The binder covers a patch on a CAP domain-containing protein from Phyllobacteriaceae, where a helical face, a short strand and neighbouring loops meet. This surface mixes small nonpolar areas with exposed backbone and several arginines.

Target sequence: MIARRALVLGGGATLLAGCTSLDALFGSLDLPADVVTRKALGQINDLRRSQGLDPVRPDRAAERAALDAARTMARRGRMEHGDFLTRVRRNGVDGGAAENIARGQPDVETVMTVWIRSSGHRRNMLGDFSGLGVAVARNPDTDNRPYWAMVLTT

The starting design, a helical minibinder of 93 residues: ESEEEYDEEYKKEFEEFLEKYDDMFEEIEKLMEKKGPEEFFAQLVALLREKKIPPKSALMFMDMVQSEFADDEEFEELYEEYYEELEEEAEEE

A model of the two together, with the target as the first chain:
């Protein structure tokens, strides 16, 4: 039935569609977030090279997992790994993985410096991994602090 | 108050913080390796107070250690309570 009706859309009538309708449509969008993996490569791969390790490269599953982590933390307004294994598997990570998280740093360079100076986080960055994902998310409705996640994959 | 000016000022202060307190990071790392979350937090707060670290610098120390005991609900509660205290103190300066 829909295919049998040719509706002529009157241009003049469409200009008054309410902005309220657009607000309702966009009210369910995911939190503001960015995948910033390529901005992180210099610092992590300089570190890895200094230790004789092969570089990591962007990995889409790792990026999805990092974005998922960052958004989850921003939504809840707290630092957590949560159910890490379930999250990485649902984002398509099939092998081994590790994760670093942070809150509050203003940019990628700063958060990478914090992770590199921490022995536990640095140990993850020097693991037997080839894939990388790094993401950041904010939520103005909780604390509006940036939440960062790095996911490393085999 | 541009966002870029704020970010540049923060980066300069953070770099100065790292240089100024370089010897303390090693001490804090030793605490993290040897203590559970509650003992680490108590000793971290005691160390920051003993050394009379200014509130703005103490906030940066908190940023450096925030994820060590992620998923520990008591640690997160203690962390956020102290973080709010430091923010209030930093505003009074």
């Amino acid at each position: 039935m829909i295919a049998r009706r040719a509706l002529v859309l009157g241009g003049g009538a469409t200009l008054l569609a309410g902005c309220t309708s657009l607000d309702a449509l966009f009210g369910s969008l995911d939190l503001p977030a960015d995948v910033v993996t390529r901005k992180a490569l210099g610092q992590i791969n300089d570190l890895r090279r200094s230790q004789g390790l092969d570089p990591v490269r962007p990995d889409r599953a790792a990026e999805r997992a990092a974005l998922d982590a960052a958004r989850t933390m921003a939504r809840r307004g707290r630092m957590e790994h949560g159910d890490f294994l379930t999250r990485v598997r649902r984002n398509g990570v099939d092998g081994g993985a590790a994760e670093n998280i942070a809150r509050g740093q203003p940019d990628v360079e700063t958060v990478m410096t914090v992770w590199i100076r921490s022995s536990g986080h640095r140990r993850n960055m020097l693991g037997d991994f080839s894939g990388l994902g790094v993401a950041v998310a904010r939520n103005p409705d909780t604390d509006n602090r940036p939440y960062w996640a790095m996911v490393l994959t085999t | 108050e541009s966002e870029e000016e704020y970010d540049e000022e923060y980066k300069k202060e953070f770099e100065e913080f790292l240089e100024k307190y370089d010897d303390m990071f090693e001490e804090i790392e030793k605490l993290m390796e040897k203590k559970g979350p509650e003992e680490f937090f108590a000793q971290l707060v005691a160390l920051l107070r003993e050394k009379k670290i200014p509130p703005k610098s103490a906030l940066m120390f908190m940023d450096m250690v925030q994820s060590e005991f992620a998923d520990d609900e008591e640690f997160e509660e203690l962390y956020e309570e102290y973080y709010e205290e430091l923010e209030e103190e930093a505003e009074e300066e």

Nobody has measured binding here; every structure and outcome comes from a prediction model.

## F14A in helix 1

The binder's F14 rests against T110, T113 and V114 on a target helix. For predicted binding, is the F14A mutant an upgrade or a downgrade from the start?

A downgrade. Alanine touches target P106 and T110 but no longer T113 or V114, and the binder shifts. A methyl group is probably too small to cover this patch.

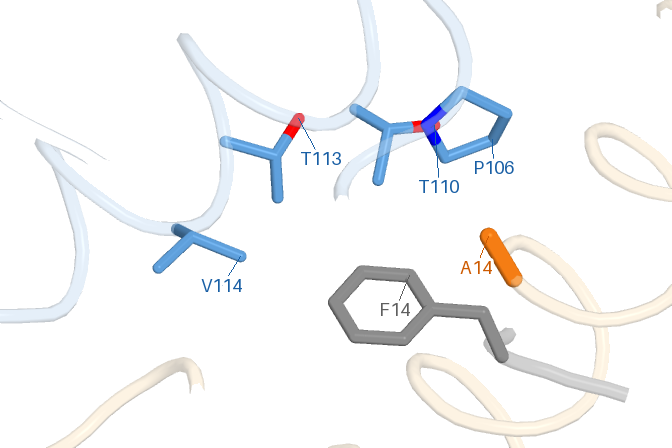
F14A beside target P106, T110, T113 and V114, with the old side chain gray, the new one orange and target residues blue. In every panel, a dashed line is a polar contact in that particular model; a bond that most other predictions lack is treated as absent in the text.

## A70Y in the loop

A70, in a binder loop, only grazes target M79, E80, H81 and I101. Suppose A70Y were present. Would the model predict a poorer binder?

Yes, a poorer one. Tyrosine lies against target M79, H81 and I101, but the binder moves, and its D71 loses a hydrogen bond to the backbone of target G82. The ring seems to make room at its neighbour's expense.

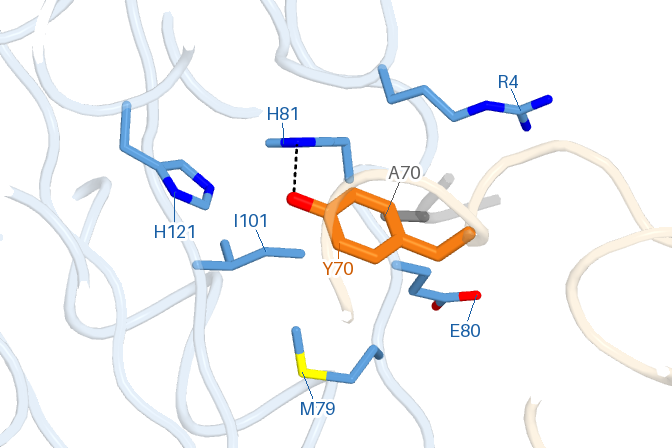
A70Y with target M79, E80, H81 and I101.

## E26D in helix 1

The binder's E26 has no lasting contact with the target. Is predicted binding worse or better with E26D?

Better. Aspartate forms a salt bridge with target R117, and binder A70 settles against target E80. The charge is unchanged, so the shorter side chain likely holds its carboxylate in a better place to meet the arginine. E26D is carried forward in the best design so far.

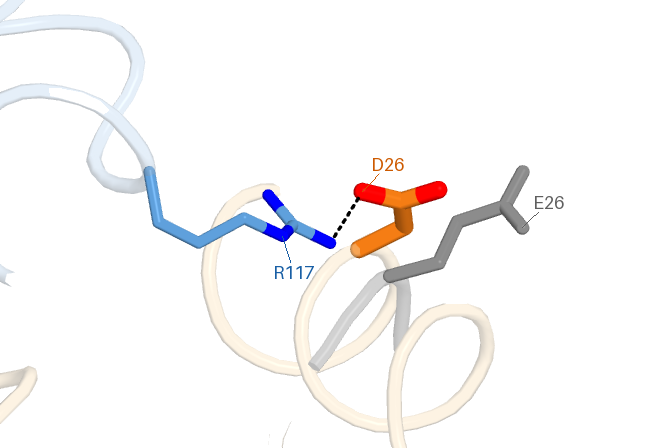
E26D with target R117.

## S67T in helix 3

Binder S67 touches target I101 and hydrogen-bonds to target H121. Does S67T leave the predicted affinity intact?

No, it drops sharply. Threonine touches target A102 instead and bonds to H121 through backbone. Next door, binder Q66 gains a hydrogen bond to target R103 but loses its contacts with M79, A102 and Q105. The branched side chain may be too bulky for this spot.

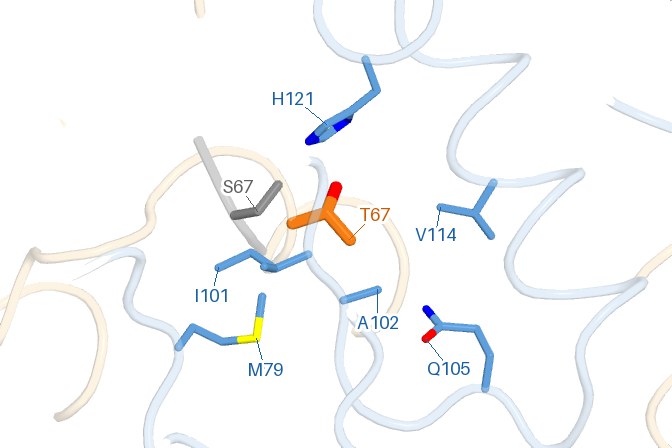
S67T among target M79, I101, A102, Q105, V114 and H121.

## A70Y alongside D26

In the best design so far, which carries D26, A70 sits against target E80. Is A70Y a predicted upgrade or downgrade in this setting?

A large downgrade. Tyrosine contacts target E80, H81 and I101 and hydrogen-bonds to H81. Yet the binder shifts again, parting its F14 from target T113 and its L18 from target R117. The local gains apparently cannot pay for a disturbed fit elsewhere.

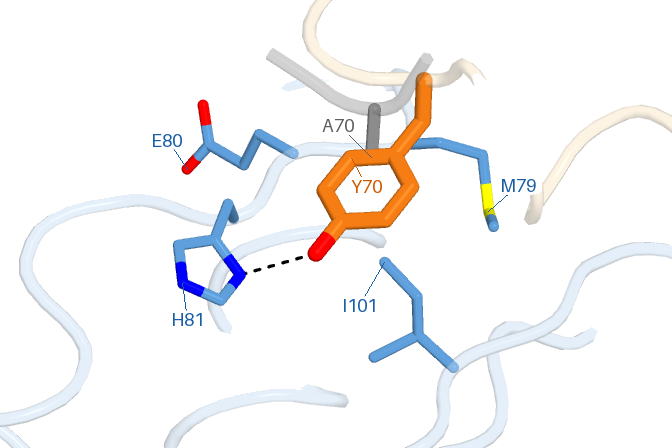
A70Y beside target M79, E80, H81 and I101.

## E29D in helix 1

Binder E29 hydrogen-bonds to the side chain and backbone of target S119. Suppose we shorten it with E29D. Should we expect a poorer binder?

No, it is predicted to be about as good as before. Aspartate keeps those bonds, which suggests that either acid can reach S119. The design retains E29.

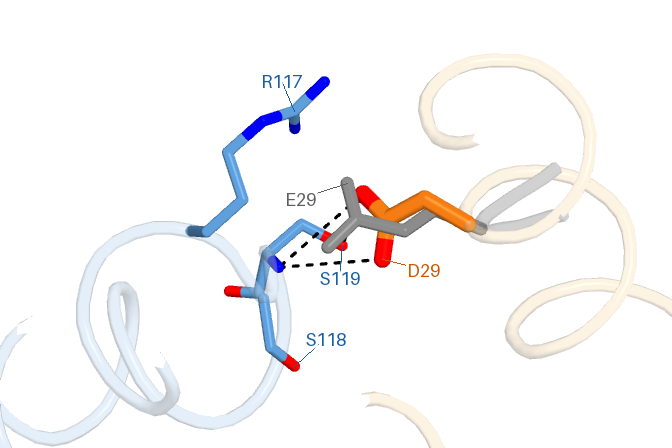
E29D near target R117, S118 and S119, with the old binder laid onto the new pose.

## F14L in helix 1

In the best design so far, the ring of F14 leans on target T113 and V114. Is modelled binding worse or better with F14L?

Better. Leucine covers target T110 as well as T113 and V114. Nearby, binder Y6, Y10 and K11 gain contacts with target P106, Q105 and T110 respectively, although binder Q66 gives up A102 and Q105 on the target. Leucine plausibly supplies the nonpolar bulk that alanine lacks while letting the helix settle more snugly than the ring does. F14L is carried forward with E26D.

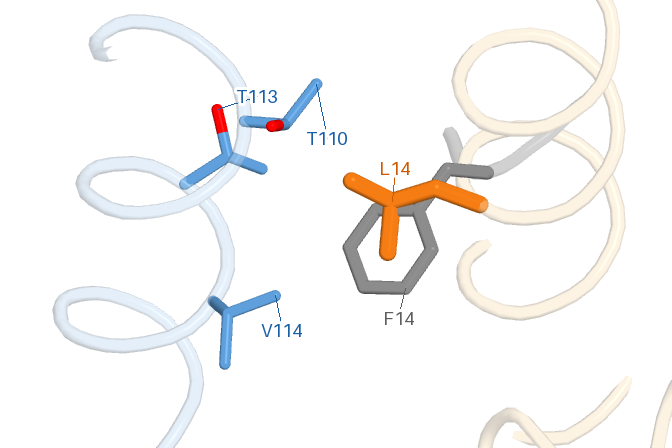
F14L with target T110, T113 and V114.

## Q66S in helix 3

Binder Q66 lies against target M79 and R103, hydrogen-bonding to that arginine's backbone and side chain. Does Q66S leave the computed affinity intact?

No, it falls steeply. Serine hardly reaches either residue, and some helix 1 contacts also go. It is still polar, so the likely problem is length: glutamine spans a gap that serine cannot.

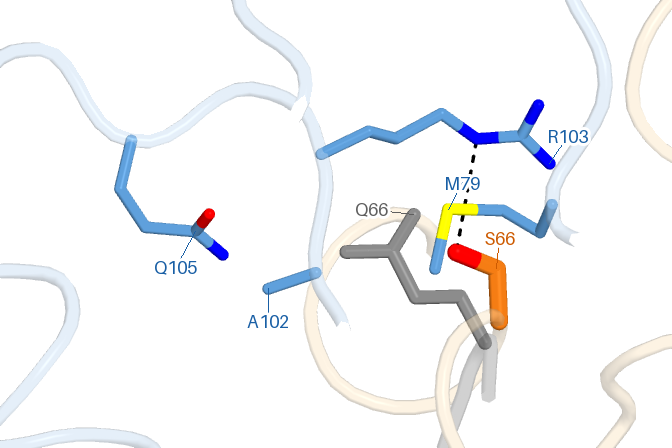
Q66S with target M79, A102, R103 and Q105.

## D7N in helix 1

Near the start of the binder, D7 touches target P106. For predicted binding, is D7N an upgrade or a downgrade?

Neither; a sideways move. Asparagine touches the same proline, a contact that probably depends more on shape than on charge. D7 stays.

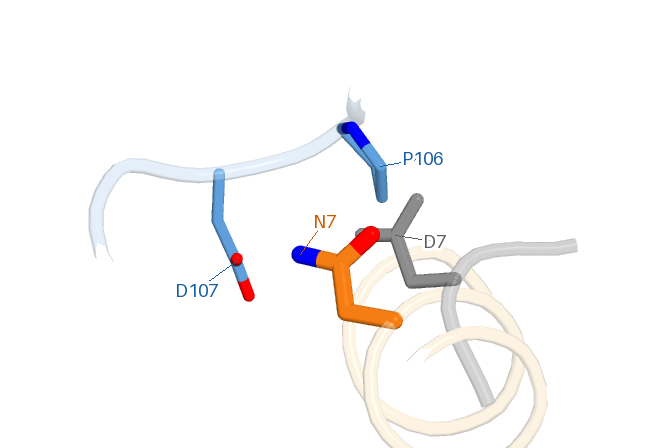
D7N beside target P106 and D107.

## D71N in the loop

Binder D71 nestles against target E80 and H81, despite sharing the glutamate's charge. It hydrogen-bonds to the backbone of target H81 and G82, and its own backbone pairs with that of target M79. Suppose D71N were present. Would predicted binding be poorer?

Yes, poorer. Asparagine keeps the bonds to H81 and G82 but loses the packing and the M79 bond. A carboxylate is a strong partner for backbone NH groups, and that may outweigh any repulsion from target E80.

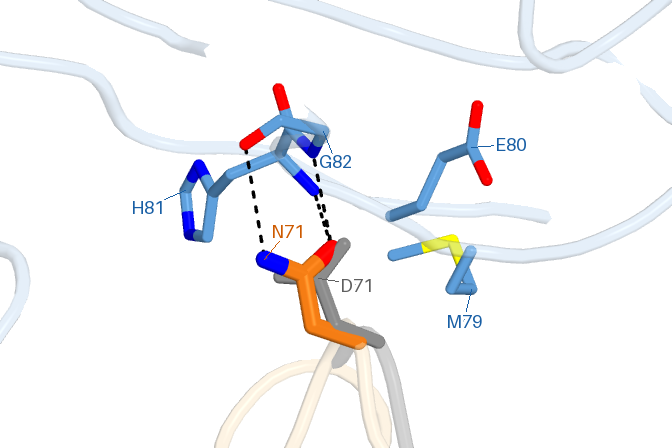
D71N with target M79, E80, H81 and G82.

## D71S in the loop

The binder still has D71, in contact with the target loop from M79 to G82. Is predicted binding worse or better with D71S?

Much worse. Serine merely brushes target H81, and the hydrogen bonds to the loop vanish. Asparagine keeps some of them and suffers less, which suggests that they help anchor this part of the binder.

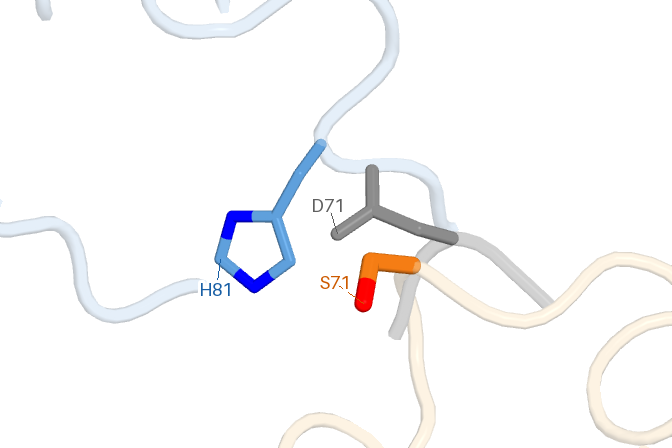
D71S near target H81, with the old binder laid onto the new pose.

## L59Y in helix 3

Binder L59 makes no consistent contact with the target. Does L59Y leave the expected affinity intact?

No, it drops a long way. Tyrosine finds no stable partner on the target either, and the contacts do not explain the loss.

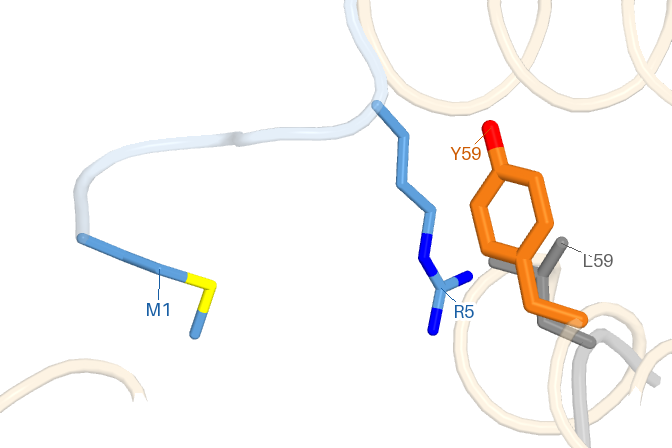
L59Y with target M1 and R5.

## D22S in helix 1

Binder D22 holds target R117 through a salt bridge and a backbone hydrogen bond. Is the D22S mutant an upgrade or a downgrade in modelled binding?

Neither; it comes out about level. Serine keeps the backbone bond and replaces the salt bridge with a hydrogen bond. With binder D26 and E29 also pairing with R117, this charge may be dispensable. The mutation is not carried forward.

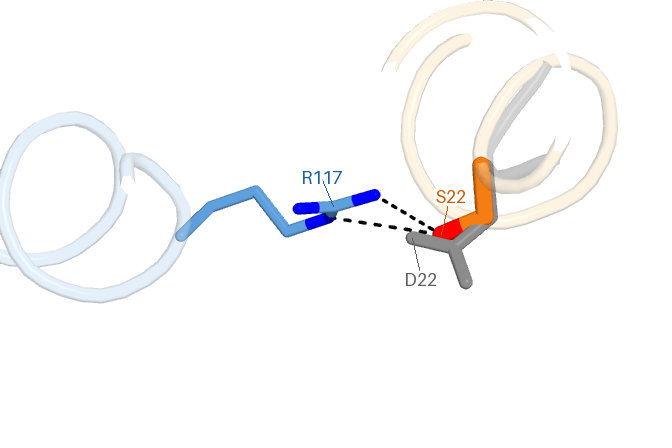
D22S beside target R117, with the old binder laid onto the new pose.

## Y83H in helix 4

Binder Y83 makes only glancing contact with target R145. Suppose Y83H were present. Would the prediction be a poorer binder?

No, one about as good as before. Histidine skims R145 just as lightly, so neither ring seems to contribute much. Y83 stays.

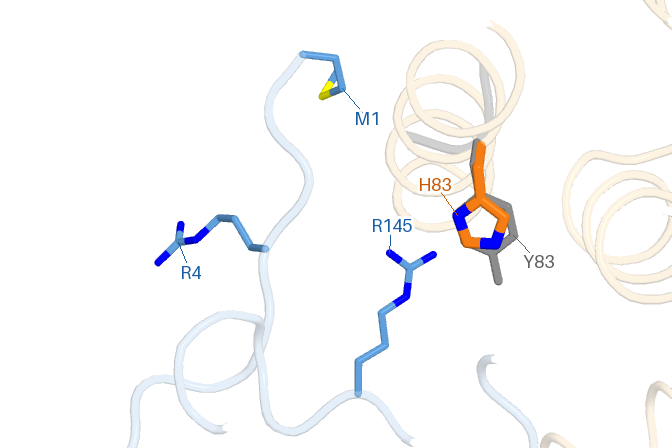
Y83H with target M1, R4 and R145.

## E29P in helix 1

In the best design so far, E29 forms a salt bridge with target R117 and both touches and hydrogen-bonds to target S119. Is computed binding worse or better with E29P?

Far worse. Proline keeps none of these contacts, and binder Y6, K11 and L14 lose packing farther along the helix. Unlike aspartate, proline has no carboxylate to offer S119, and it may also distort the helix because it lacks a backbone NH.

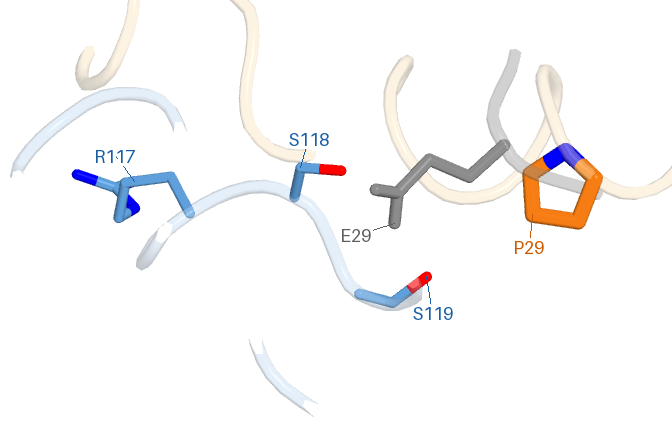
E29P near target R117, S118 and S119.

## E73D in helix 4

Binder E73 has no regular partner on the target. Does E73D leave the predicted affinity intact?

Yes, it is essentially unchanged. Aspartate does gain a salt bridge with target R78, but such a pair may add little if water competes for the charges. The design keeps E73.

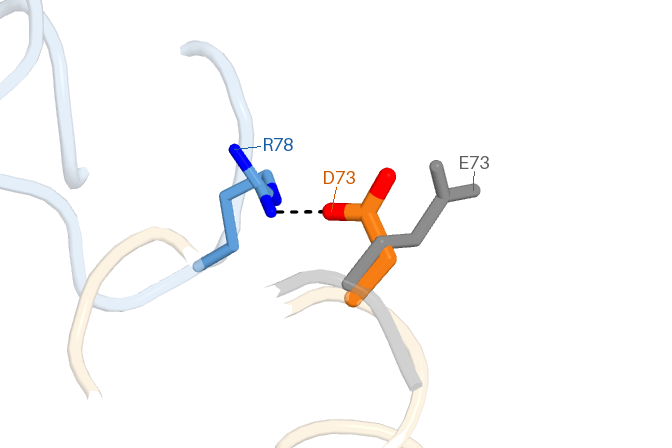
E73D with target R78.

## E89A in helix 4

E89, near the binder's C terminus, makes no sustained contact with the target. For predicted binding, is E89A an upgrade or a downgrade?

Neither; a sideways move. Alanine does not engage the target either, so this position probably lies outside the interface. E89 stays.

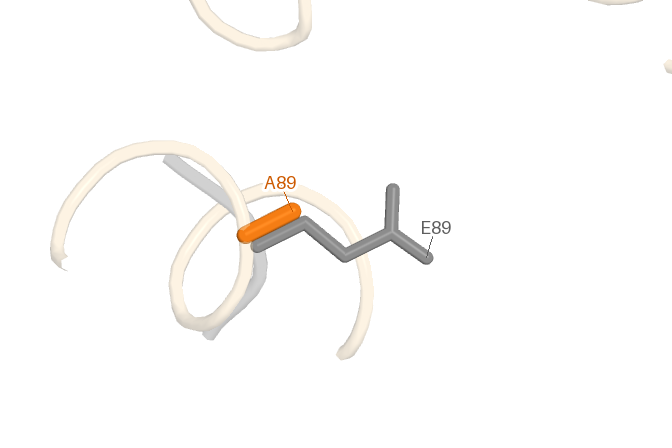
E89A, with no target residue close enough to be drawn.

## Q43K in helix 2

Binder Q43 also lacks a steady target contact. Suppose Q43K adds a positive charge there. Would we expect a poorer binder?

No, predicted binding is about the same. Lysine finds no partner and is presumably too far from the target's arginines to matter. The mutation is not kept.

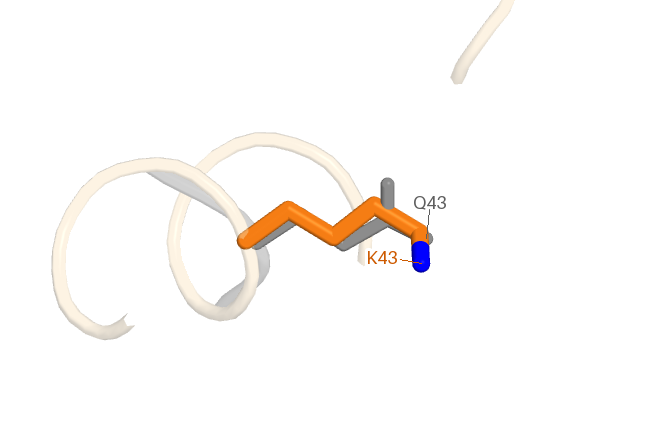
Q43K, with no target residue near enough to appear.

## What this target wants

The best design overall carries E26D and F14L. It is predicted to bind far better than the start, and its interface is modelled with confidence.

Final sequence: ESEEEYDEEYKKELEEFLEKYDDMFDEIEKLMEKKGPEEFFAQLVALLREKKIPPKSALMFMDMVQSEFADDEEFEELYEEYYEELEEEAEEE

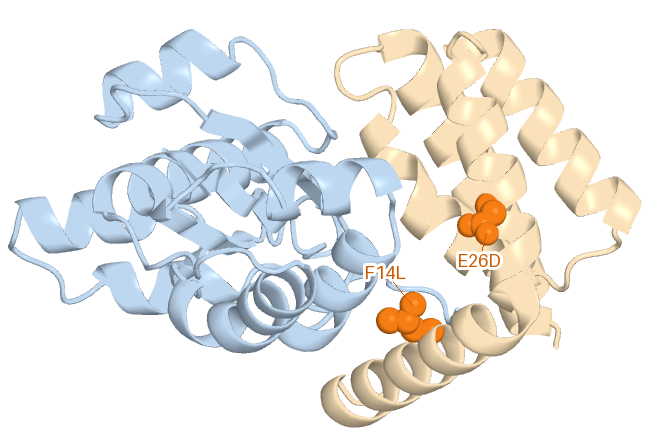
The final complex, with the target pale blue, the binder pale orange and the side chains changed by F14L and E26D as orange spheres.

Along binder helix 1, the predictions favor a medium-sized nonpolar side chain at position 14, facing target T110, T113 and V114: leucine does better than phenylalanine, and alanine does worse. They also favor acids around target R117 and S119, with aspartate at binder position 26 and either acid at 29, while position 22 tolerates serine.

In helix 3 and the following loop, they favor a long glutamine at 66 to reach target M79 and R103, a small serine at 67 beside target I101 and H121, a compact alanine at 70, and aspartate at 71 to bond with the target's loop backbone. Binder Y10, L18, F25 and M64 add packing, and binder E76 and E80 pair with target arginines, though no mutant tests these positions.

The predictions argue against extra bulk at binder positions 67 and 70, serine at 66, serine or asparagine at 71, proline at 29 and, for unclear reasons, tyrosine at 59. On this surface they favor side chains sized to meet their partners while the rest of the binder stays seated.